# Reshaping a nanobody interface, side chain by side chain

The target is a General stress protein 17M-like domain-containing protein from Chloroflexota.

Target sequence: MSTYQNPNPQQTPIVAGVFQSENQAKVAVDELRKHNFAHDQIGVAIPEKSQVDSLSQDFMKLGVPQQQASYYESEFNSGHIVVSVRPDGREGEAEHILRDSGGYDQGEKKMGEEPPMKNEGER

Starting nanobody, numbered sequentially along the chain: EVQLVESGGGLVQPGGSLRLSCAASGFTFSGYRMSWVRQAPGKGLEWVATIYQNGFIKDYVDSVKGRFTISRDNAKKSLYLQMNSLRAEDTAVYYCAKTNPLTGEIDYRGQGTLVTVSS

Folding the sequences together gives this model.
């Protein structure tokens, strides 16, 4: 039986973003912390350092649709870092912080940062 | 079969210190974020501190910042919590926890070690 991960109607699916480097992921975590997201709301999967047997299965257990969960696993297996947030009603804020820190999601490009030569960890 | 065995709890006066240890087995210890959580009598579980894999980030709940220090020794598969300046409100069963790298939530916890702070 598939278990739905939302016994509380207020609980929403996690918000996740893909990062090309550990430094970008660390900046994202630091920004989330500055905005009062707790560590028990923040996941960080680092390909060479985190033991993750099946990232897609773990994300599906958390309510991430299969297509998105497979995308995150594909990015992780390609050497990219996945940062995830349990937003607790602050989905837009979490998504904004992840995107502003250089994170991207399936079907997204880094379109919020037009000048590619100026995106070395800021703007 | 994941196993986490806490030790080092006991009775201590306010202002005292204790060092908790957690011996881990049954998983690749170095590949996981580890946490300490505690449960005071009649209360829910409270997150206390987290340490990422090779010390990438360490962080603490506000009420223990400056007093508690989390550390790990990957070679010994051990997690530690140094607790200084203990207060009555630190009285709780303390659990070592293996946390989910995708959420930061607890996957497994040990049976706990009791810390009692009383004057």
């Amino acid at each position: 039986m598939s278990t739905y991960q939302n016994p509380n109607p207020q609980q929403t699916p996690i918000v996740a973003g893909v990062f090309q480097s550990e430094n970008q992921a660390k900046v994202a975590v630091d920004e989330l912390r500055k905005h009062n997201f707790a560590h028990d709301q923040i996941g960080v999967a680092i390909p060479e350092k985190s033991q993750v047997d099946s990232l897609s299965q773990d994300f599906m257990k958390l309510g991430v649709p299969q297509q998105q969960a497979s995308y995150y696993e594909s990015e992780f297996n390609s050497g990219h870092i996945v940062v995830s947030v349990r937003p607790d009603g602050r989905e837009g804020e979490a998504e904004h912080i992840l995107r502003d820190s250089g994170g991207y999601d399936q079907g997204e490009k880094k379109m919020g940062e037009e000048p590619p030569m100026k995106n070395e960890g800021e703007r | 079969e994941v196993q986490l065995v806490e030790s080092g709890g006991g009775l201590v006066q306010p202002g005292g210190s204790l060092r908790l240890s957690c011996a881990a087995s049954g998983f690749t210890f170095s590949g996981y974020r580890m946490s300490w959580v505690r449960q005071a009598p009649g209360k829910g579980l409270e997150w206390v501190a987290t340490i990422y894999q090779n010390g990438f980030i360490k962080d603490y709940v506000d009420s223990v910042k400056g007093r508690f220090t989390i550390s790990r020794d990957n070679a010994k598969k051990s997690l530690y919590l140094q607790m200084n300046s203990l207060r009555a409100e630190d009285t709780a069963v303390y659990y070592c926890a293996k946390t989910n790298p995708l959420t930061g939530e607890i996957d497994y916890r040990g049976q706990g070690t009791l810390v009692t702070v009383s004057s």

All structures and binding effects described here are computed predictions, not laboratory measurements.

## CDR2 and the flanking loops

Problem 1. The binder's Ile57 rests on target Val29, while its Asp59 forms a salt bridge with target Arg33 and a hydrogen bond with target His39. What does Ile57→Leu + Asp59→Gly do?

Solution. Predicted binding is far weaker, so the starting design stays. The variant cannot be placed reliably on the target. Glycine's lack of a charged side chain is a plausible cause, though leucine's different branching may contribute.

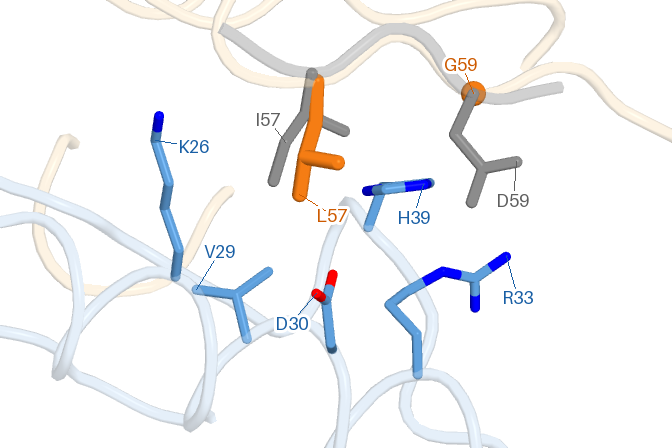
Ile57→Leu + Asp59→Gly near target Val29, Arg33 and His39, with old side chains gray, new ones orange and target residues blue. Only one of the repeated predictions is pictured each time, with dashes for its possible hydrogen bonds; the text goes by what most predictions agree on, which may be fewer bonds.

Problem 2. Binder Tyr32 lies against target Gln51 and hydrogen-bonds to its backbone, and binder Thr103 touches target Leu62. How does Tyr32→Leu + Thr103→Phe fare?

Solution. The pair is predicted to be roughly neutral and is not kept. Phe103 covers a broad target patch including Ile14, Ile42, Leu62 and Arg86, but Leu32 finds no lasting partner, and two hydrogen bonds to target His39 disappear. Gains and losses may cancel.

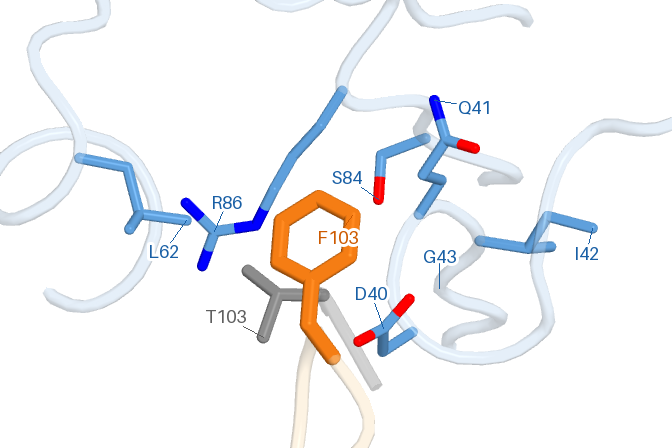
Thr103→Phe among target Ile42, Leu62, Ser84 and Arg86.

Problem 3. Binder Gly31 grazes the target loop around Gln51, Tyr52 meets target His39 and Val44, and Leu102 contacts target Leu55, Asp58, Phe59 and Ser84. What follows from Gly31→Val + Tyr52→Phe + Leu102→Met?

Solution. Predicted affinity rises, making this the best design so far. The binder repositions, with Val31 against target Gln51, Phe52 on Val44, and Met102 across Gly43 to Ala45 and Phe59. The new packing may outweigh the lost hydrogen bonds and binder Glu105's broken salt bridge to target Arg86, but no single substitution can take the credit.

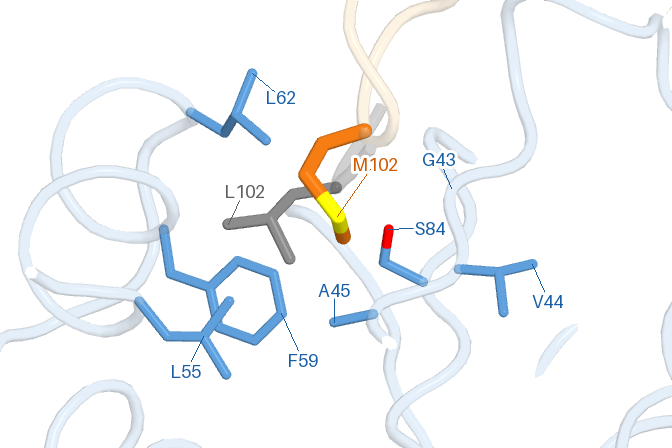
Leu102→Met beside target Gly43, Val44, Ala45 and Phe59.

## Around the target's Val44 strand and Glu22

Problem 4. The binder's own Arg33 hydrogen-bonds to the backbone of target His39 and Ile42, and its Asn54 leans on target Glu22 and Ile46. What is the effect of Arg33→Ala + Asn54→Tyr?

Solution. The variant is predicted to bind much more weakly and is dropped. Tyr54 keeps the same neighbors, Ala33 makes no stable contact, and binder Gln53 loses its hydrogen bond to target Val44. Giving up these backbone bonds with little in return may be the cost.

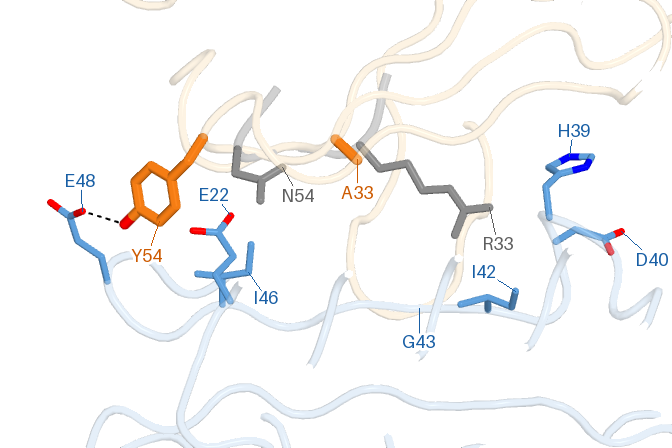
Arg33→Ala + Asn54→Tyr with target Glu22, His39, Ile42 and Ile46.

Problem 5. Binder Phe52 sits on target Val44, and Asn54 touches target Glu22 and Ile46 without a hydrogen bond. Does Phe52→Tyr + Asn54→Thr change anything?

Solution. It is predicted to boost binding, and both substitutions join the best design so far. Tyr52 packs as phenylalanine did, while Thr54 keeps both neighbors and adds a hydrogen bond to target Glu22. Threonine plausibly suits this mixed site, offering a hydroxyl to the acid and a methyl group for packing, although its effect is not isolated.

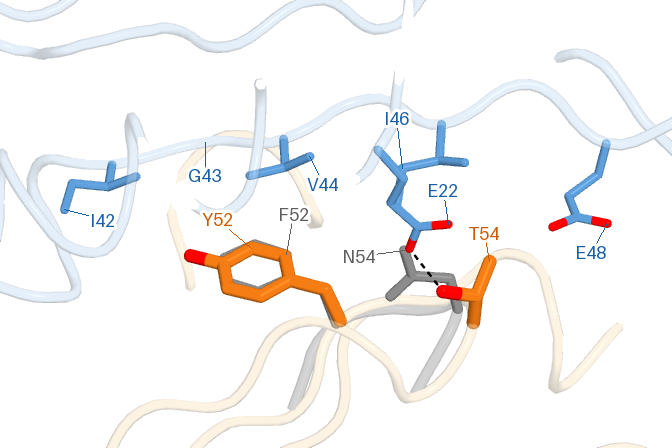
Phe52→Tyr + Asn54→Thr near target Glu22, Val44 and Ile46.

Problem 6. Binder Gln53 bonds to the backbone of target Val44 and touches Ile46, while binder Phe56 lies along the target helix at Glu22, Asn23 and Lys26. What about Gln53→Trp + Phe56→Asp?

Solution. Predicted affinity falls sharply, and the pair is discarded. No dependable bound arrangement emerges. Tryptophan may be too bulky to replace glutamine against the strand, and aspartate would put negative charge near target Glu22.

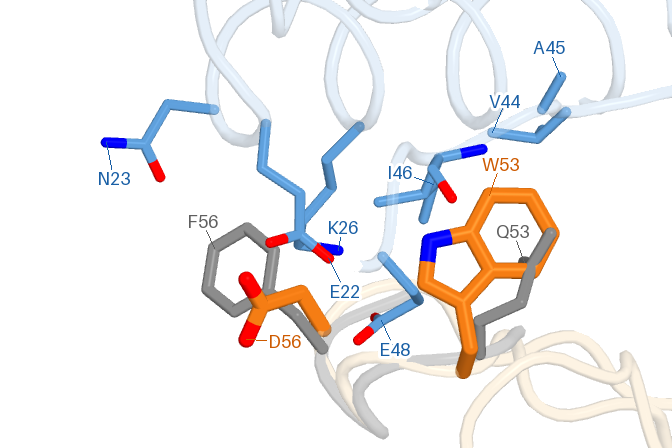
Gln53→Trp + Phe56→Asp laid onto the earlier pose, with target Glu22, Lys26, Val44 and Ile46.

Problem 7. Binder Pro101 shares a backbone hydrogen bond with target Val44, near where binder Arg33 holds target His39 and Ile42. How does Arg33→Met + Pro101→Phe compare?

Solution. This pair is predicted to be strongly deleterious and is set aside. Phe101 keeps the backbone bond and reaches target Ala45 and Leu55, but Met33 only brushes the strand. The binder shifts, rearranging its Met102 contacts and taking its Thr103 off target Leu62. The added packing apparently fails to offset the losses.

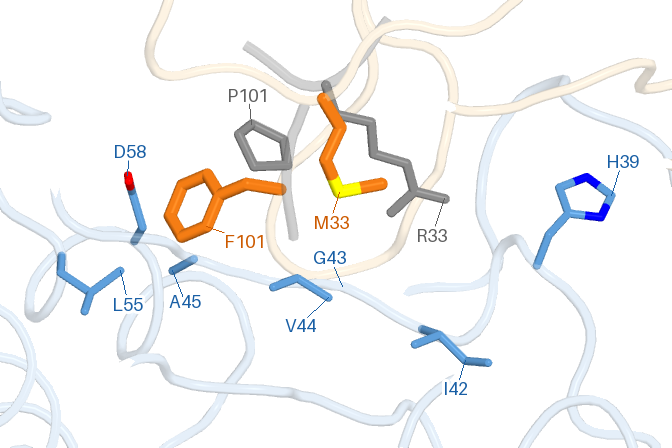
Arg33→Met + Pro101→Phe with target His39, Ile42, Val44 and Leu55.

Problem 8. In the binder's CDR2, Tyr52 and Gln53 engage target Val44, and Phe56 covers the helix at target Glu22. What happens with Tyr52→Ile + Gln53→Trp + Phe56→Arg?

Solution. Predicted binding is much weaker, and none of the three is kept. The placement is too uncertain to read contacts from. Removing two aromatic rings and glutamine's amide probably disturbs the fit to both strand and helix.

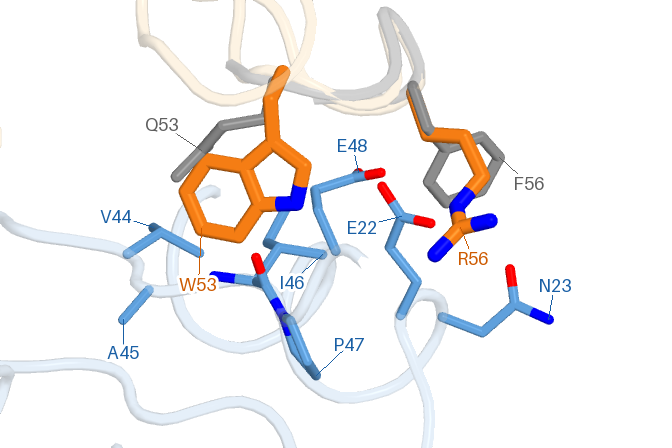
Gln53→Trp + Phe56→Arg overlaid on the earlier pose, near target Glu22, Asn23, Val44 and Ile46.

## CDR3 and the target's helices

Problem 9. Binder Phe56 spans target Glu22, Asn23 and Lys26, and Pro101 pairs with the backbone of target Val44. Where does Phe56→Ile + Pro101→Met lead?

Solution. It is predicted to diminish binding greatly and goes no further. Met101 retains the backbone bond and touches target Ala45, while Ile56 misses target Asn23. A flat ring may cover the helix better, but such modest contact changes do not fully explain the drop.

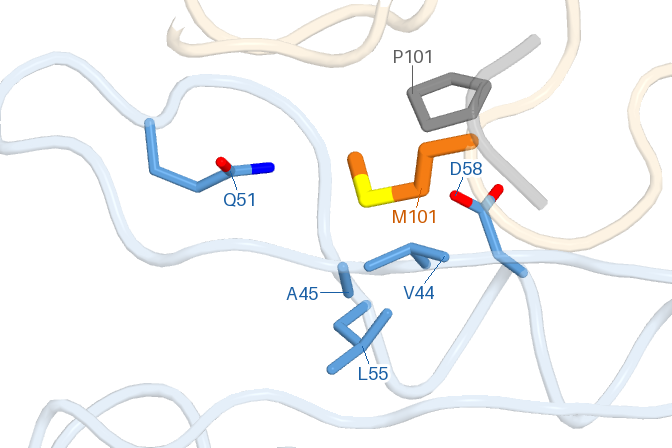
Pro101→Met beside target Val44, Ala45 and Leu55.

Problem 10. Binder Met102 nestles among target Gly43, Ala45, Leu55 and Phe59, while Phe56 still covers the target's Glu22 helix. What does Phe56→Lys + Met102→His bring?

Solution. A steep fall in predicted affinity rules it out. Lys56 touches only target Glu22. His102 hydrogen-bonds to target Asp58 but leaves Gly43 and Phe59. Polar side chains seem a poor trade for hydrophobic packing at one or both positions.

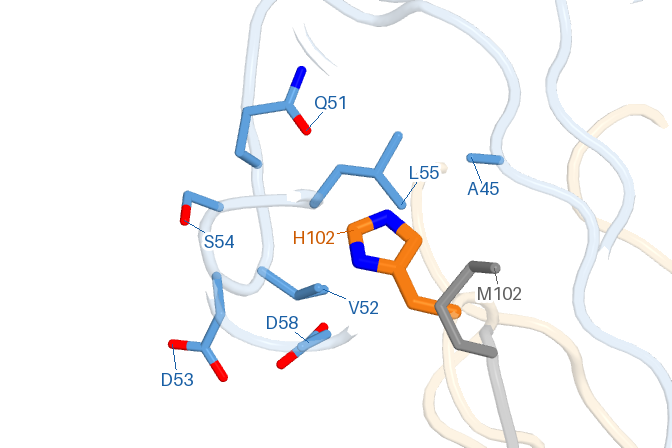
Met102→His among target Ala45, Val52, Leu55 and Asp58.

## The target's His39 to Val44 stretch

Problem 11. Binder Arg33 bonds to the target backbone at His39 and Ile42, and binder Tyr52 rests on target Val44. How does Arg33→Phe + Tyr52→Leu turn out?

Solution. The variant is predicted to bind far more weakly and is rejected. It has no trustworthy docked position, so the cause is uncertain. Phenylalanine cannot supply arginine's hydrogen bonds, and leucine may fit the strand less well than a ring.

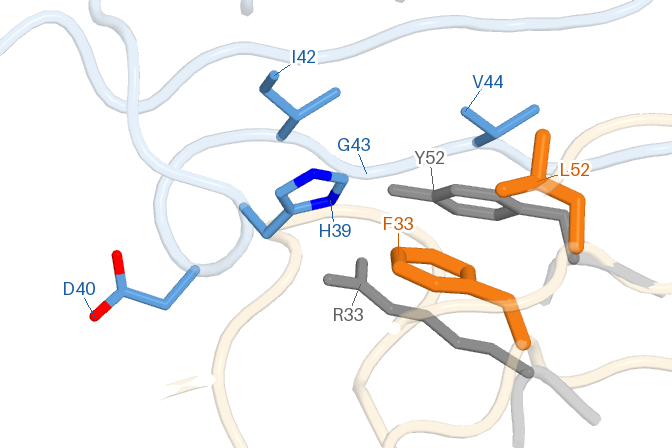
Arg33→Phe + Tyr52→Leu near target His39, Ile42 and Val44.

Problem 12. Binder Thr103 contacts target Leu62, and binder Arg33 has the same two backbone partners. What comes of Arg33→Leu + Thr103→Ser?

Solution. Predicted binding is far weaker, leaving the best design so far unchanged. In a shifted pose, Ser103 still reaches target Leu62, but Leu33 merely skims target Val44. Suspicion therefore falls more on the leucine, though the round cannot separate the two.

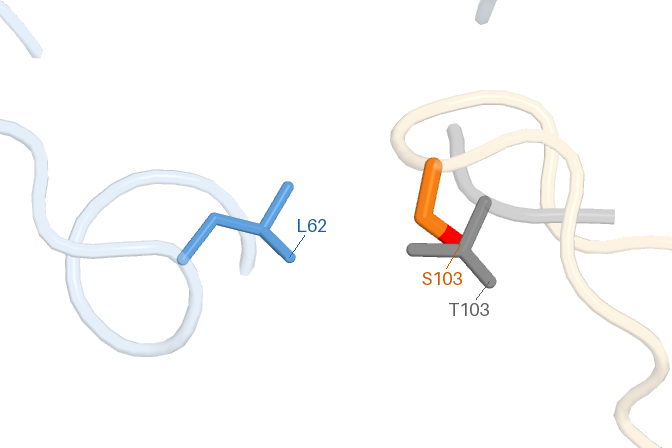
Thr103→Ser next to target Leu62.

Problem 13. With binder Arg33 on the target backbone and Tyr52 on target Val44, what does Arg33→Glu + Tyr52→Phe do?

Solution. It is predicted to be highly deleterious and is not adopted. Phe52 holds target Val44, Glu33 hardly meets the strand, and binder Met102 loses target Gly43 and Ala45. Since Phe52 is tolerated in round 3, glutamate is the likelier cause, perhaps because its charge sits poorly near backbone carbonyl oxygens.

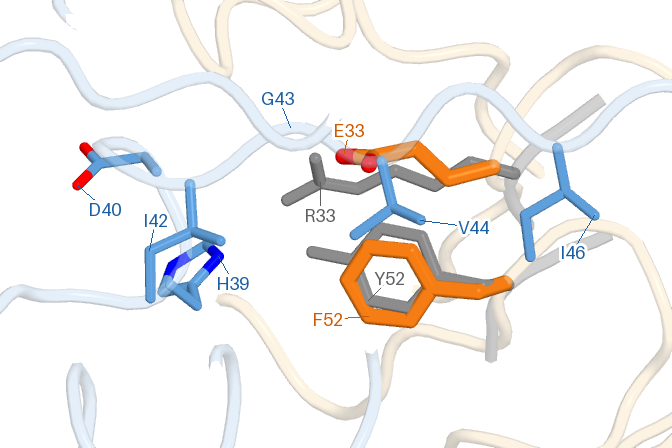
Arg33→Glu + Tyr52→Phe with target His39, Asp40, Ile42 and Val44.

## The three loops across the strand and its edges

Problem 14. Binder Val31 now lies against target Glu48, while Thr54 hydrogen-bonds to target Glu22 and touches Ile46. How does Val31→Arg + Thr54→Met perform?

Solution. Predicted affinity falls a long way, and the pair is abandoned. The model settles on no convincing complex. Methionine lacks threonine's hydroxyl, and either long side chain could crowd the interface.

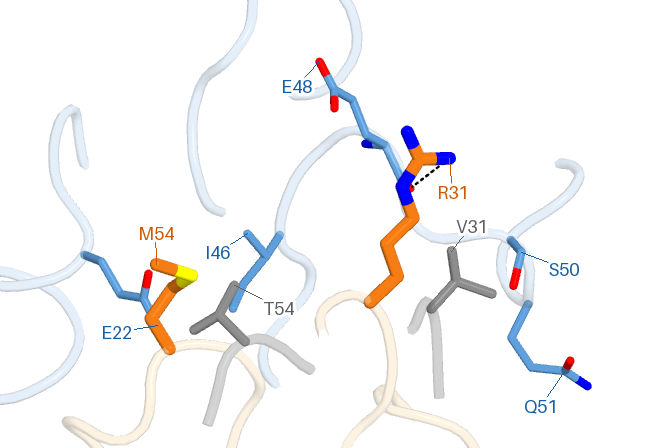
Val31→Arg + Thr54→Met near target Glu22, Ile46, Glu48 and Gln51.

Problem 15. Binder Thr54 bonds to target Glu22, and Pro101 to the backbone of target Val44. What is the result of Thr54→Ile + Pro101→Ser?

Solution. The substitutions are predicted to diminish binding severely, so neither stays. Again the bound geometry is unresolved. Isoleucine branches like threonine but has no hydroxyl, which fits a preference for a small polar residue at 54. Serine may also loosen CDR3.

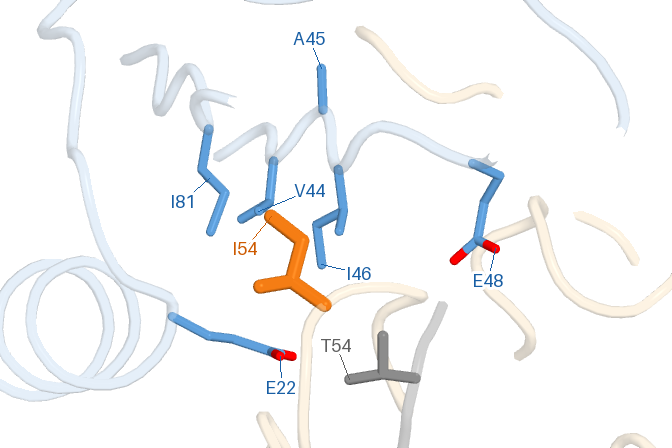
Thr54→Ile placed on the earlier pose, beside target Glu22, Val44 and Ile46.

Problem 16. Binder Arg33 bonds to target His39 and Ile42, and Met102 touches target Gly43, Ala45, Leu55 and Phe59. What about Arg33→Pro + Met102→Leu?

Solution. This variant is predicted to bind more tightly and becomes the best design so far. The binder resettles, with Leu102 against target Leu55, Asp58, Phe59 and Leu62 and its backbone bonded to target Ser84. Pro33 scarcely reaches target Val44, so arginine's bonds are dispensable in this setting. Leucine's fit against the helix may compensate, or proline may favorably stiffen CDR1.

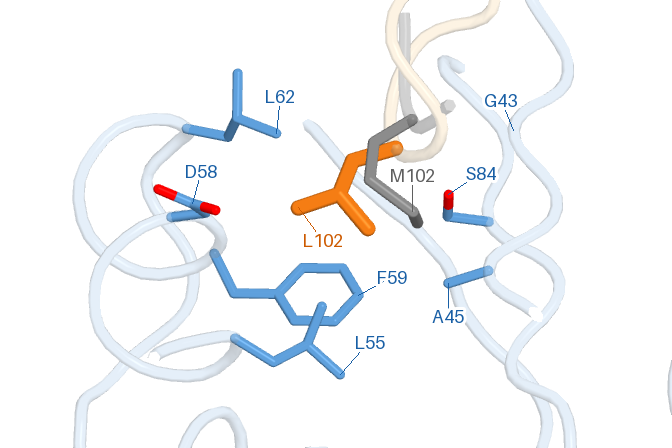
Met102→Leu among target Leu55, Asp58, Phe59, Leu62 and Ser84.

Problem 17. Binder Val31 touches target Glu48, Pro101 engages target Val44 and Ala45, and binder Asp107 has no consistent partner. Does Val31→Gly + Pro101→Leu + Asp107→Glu matter?

Solution. Predicted binding is about the same, and the trio is not carried forward. Gly31 forms a backbone bond with target Gln51, Leu101 reproduces proline's contacts, and Glu107 remains unengaged. Binder Thr103 gains a backbone bond to target Ile42, while binder Ser30 loses its bond to target Glu48. These exchanges may balance.

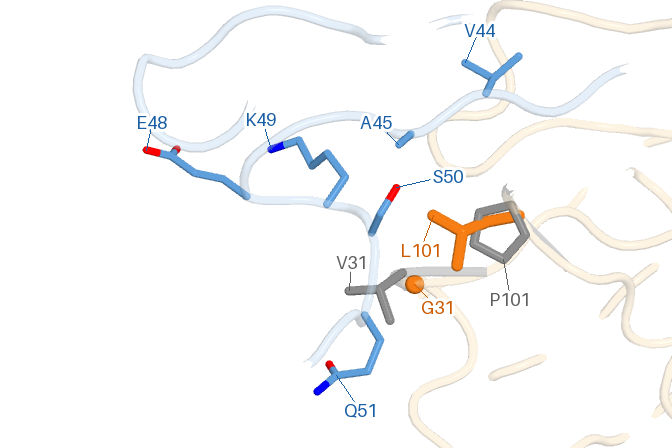
Val31→Gly + Pro101→Leu with target Val44, Ala45, Glu48 and Gln51.

Problem 18. Binder Ser30 hydrogen-bonds to target Glu48, Asp59 pairs with target Arg33, and Thr103 touches target Leu62. What follows from Ser30→Tyr + Asp59→Glu + Thr103→Gln?

Solution. Predicted affinity falls, and the variant is passed over. Gln103 keeps target Leu62, but Tyr30 only grazes target Ser50 and Gln51, and binder Val31 leaves target Glu48. Glu59 touches target Val29 and Arg33 without a salt bridge and approaches target Asp30. Lost polar contacts and like-charge repulsion are plausible causes.

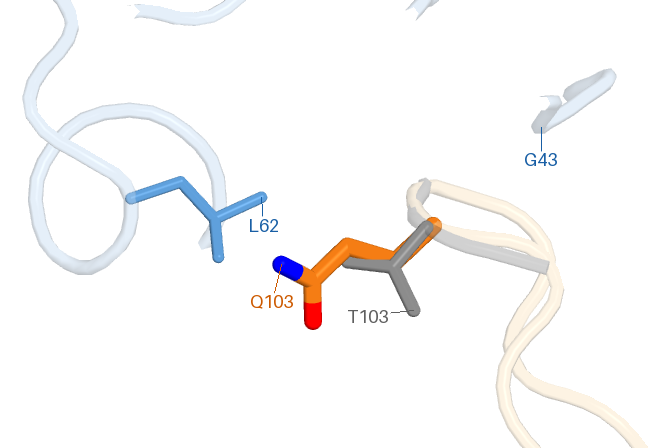
Thr103→Gln beside target Gly43 and Leu62.

## What this target wants

The best design overall comes from round 16 and is predicted to bind far more tightly than the start. Its net changes are Gly31→Val + Arg33→Pro + Asn54→Thr, since positions 52 and 102 return to their starting residues.

Final sequence: EVQLVESGGGLVQPGGSLRLSCAASGFTFSVYPMSWVRQAPGKGLEWVATIYQTGFIKDYVDSVKGRFTISRDNAKKSLYLQMNSLRAEDTAVYYCAKTNPLTGEIDYRGQGTLVTVSS

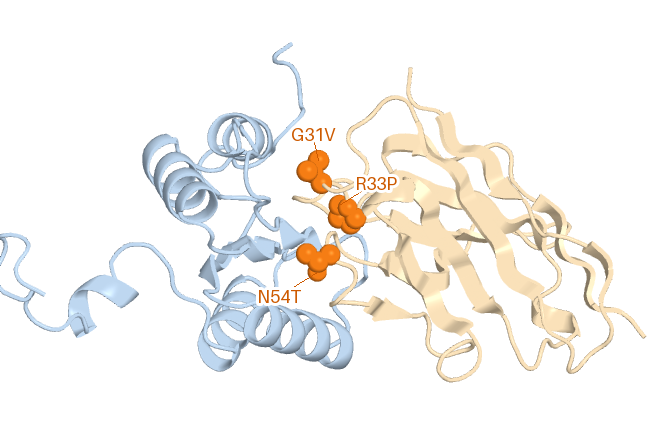
The final complex, with the target pale blue, the binder pale orange and side chains that differ from the start as orange spheres.

The predictions favor a binder centered on target Val44, with an aromatic ring at binder position 52 and hydrogen bonds from Gln53 and the backbone of residue 101, where proline or leucine can serve. Toward the target's Glu22 helix, they favor a small hydrogen-bond donor at 54, phenylalanine at 56, isoleucine at 57 and a short acid at 59 facing target Arg33. Against the helix carrying target Phe59, they favor leucine or methionine at 102. Binder Ser30 and Val31 on target Glu48, Thr103 on target Leu62 and Glu105 on target Arg86 complete the rim.

The predictions disfavor large hydrophobic residues at binder position 54, tryptophan at 53, loss of the ring at 52 or 56, and loss of the salt bridge at 59. At binder position 33, they accept arginine, or proline alongside Leu102, while every other replacement accompanies much weaker predicted binding. Because each round changes several residues, these preferences are best read as combinations that the predictions favor.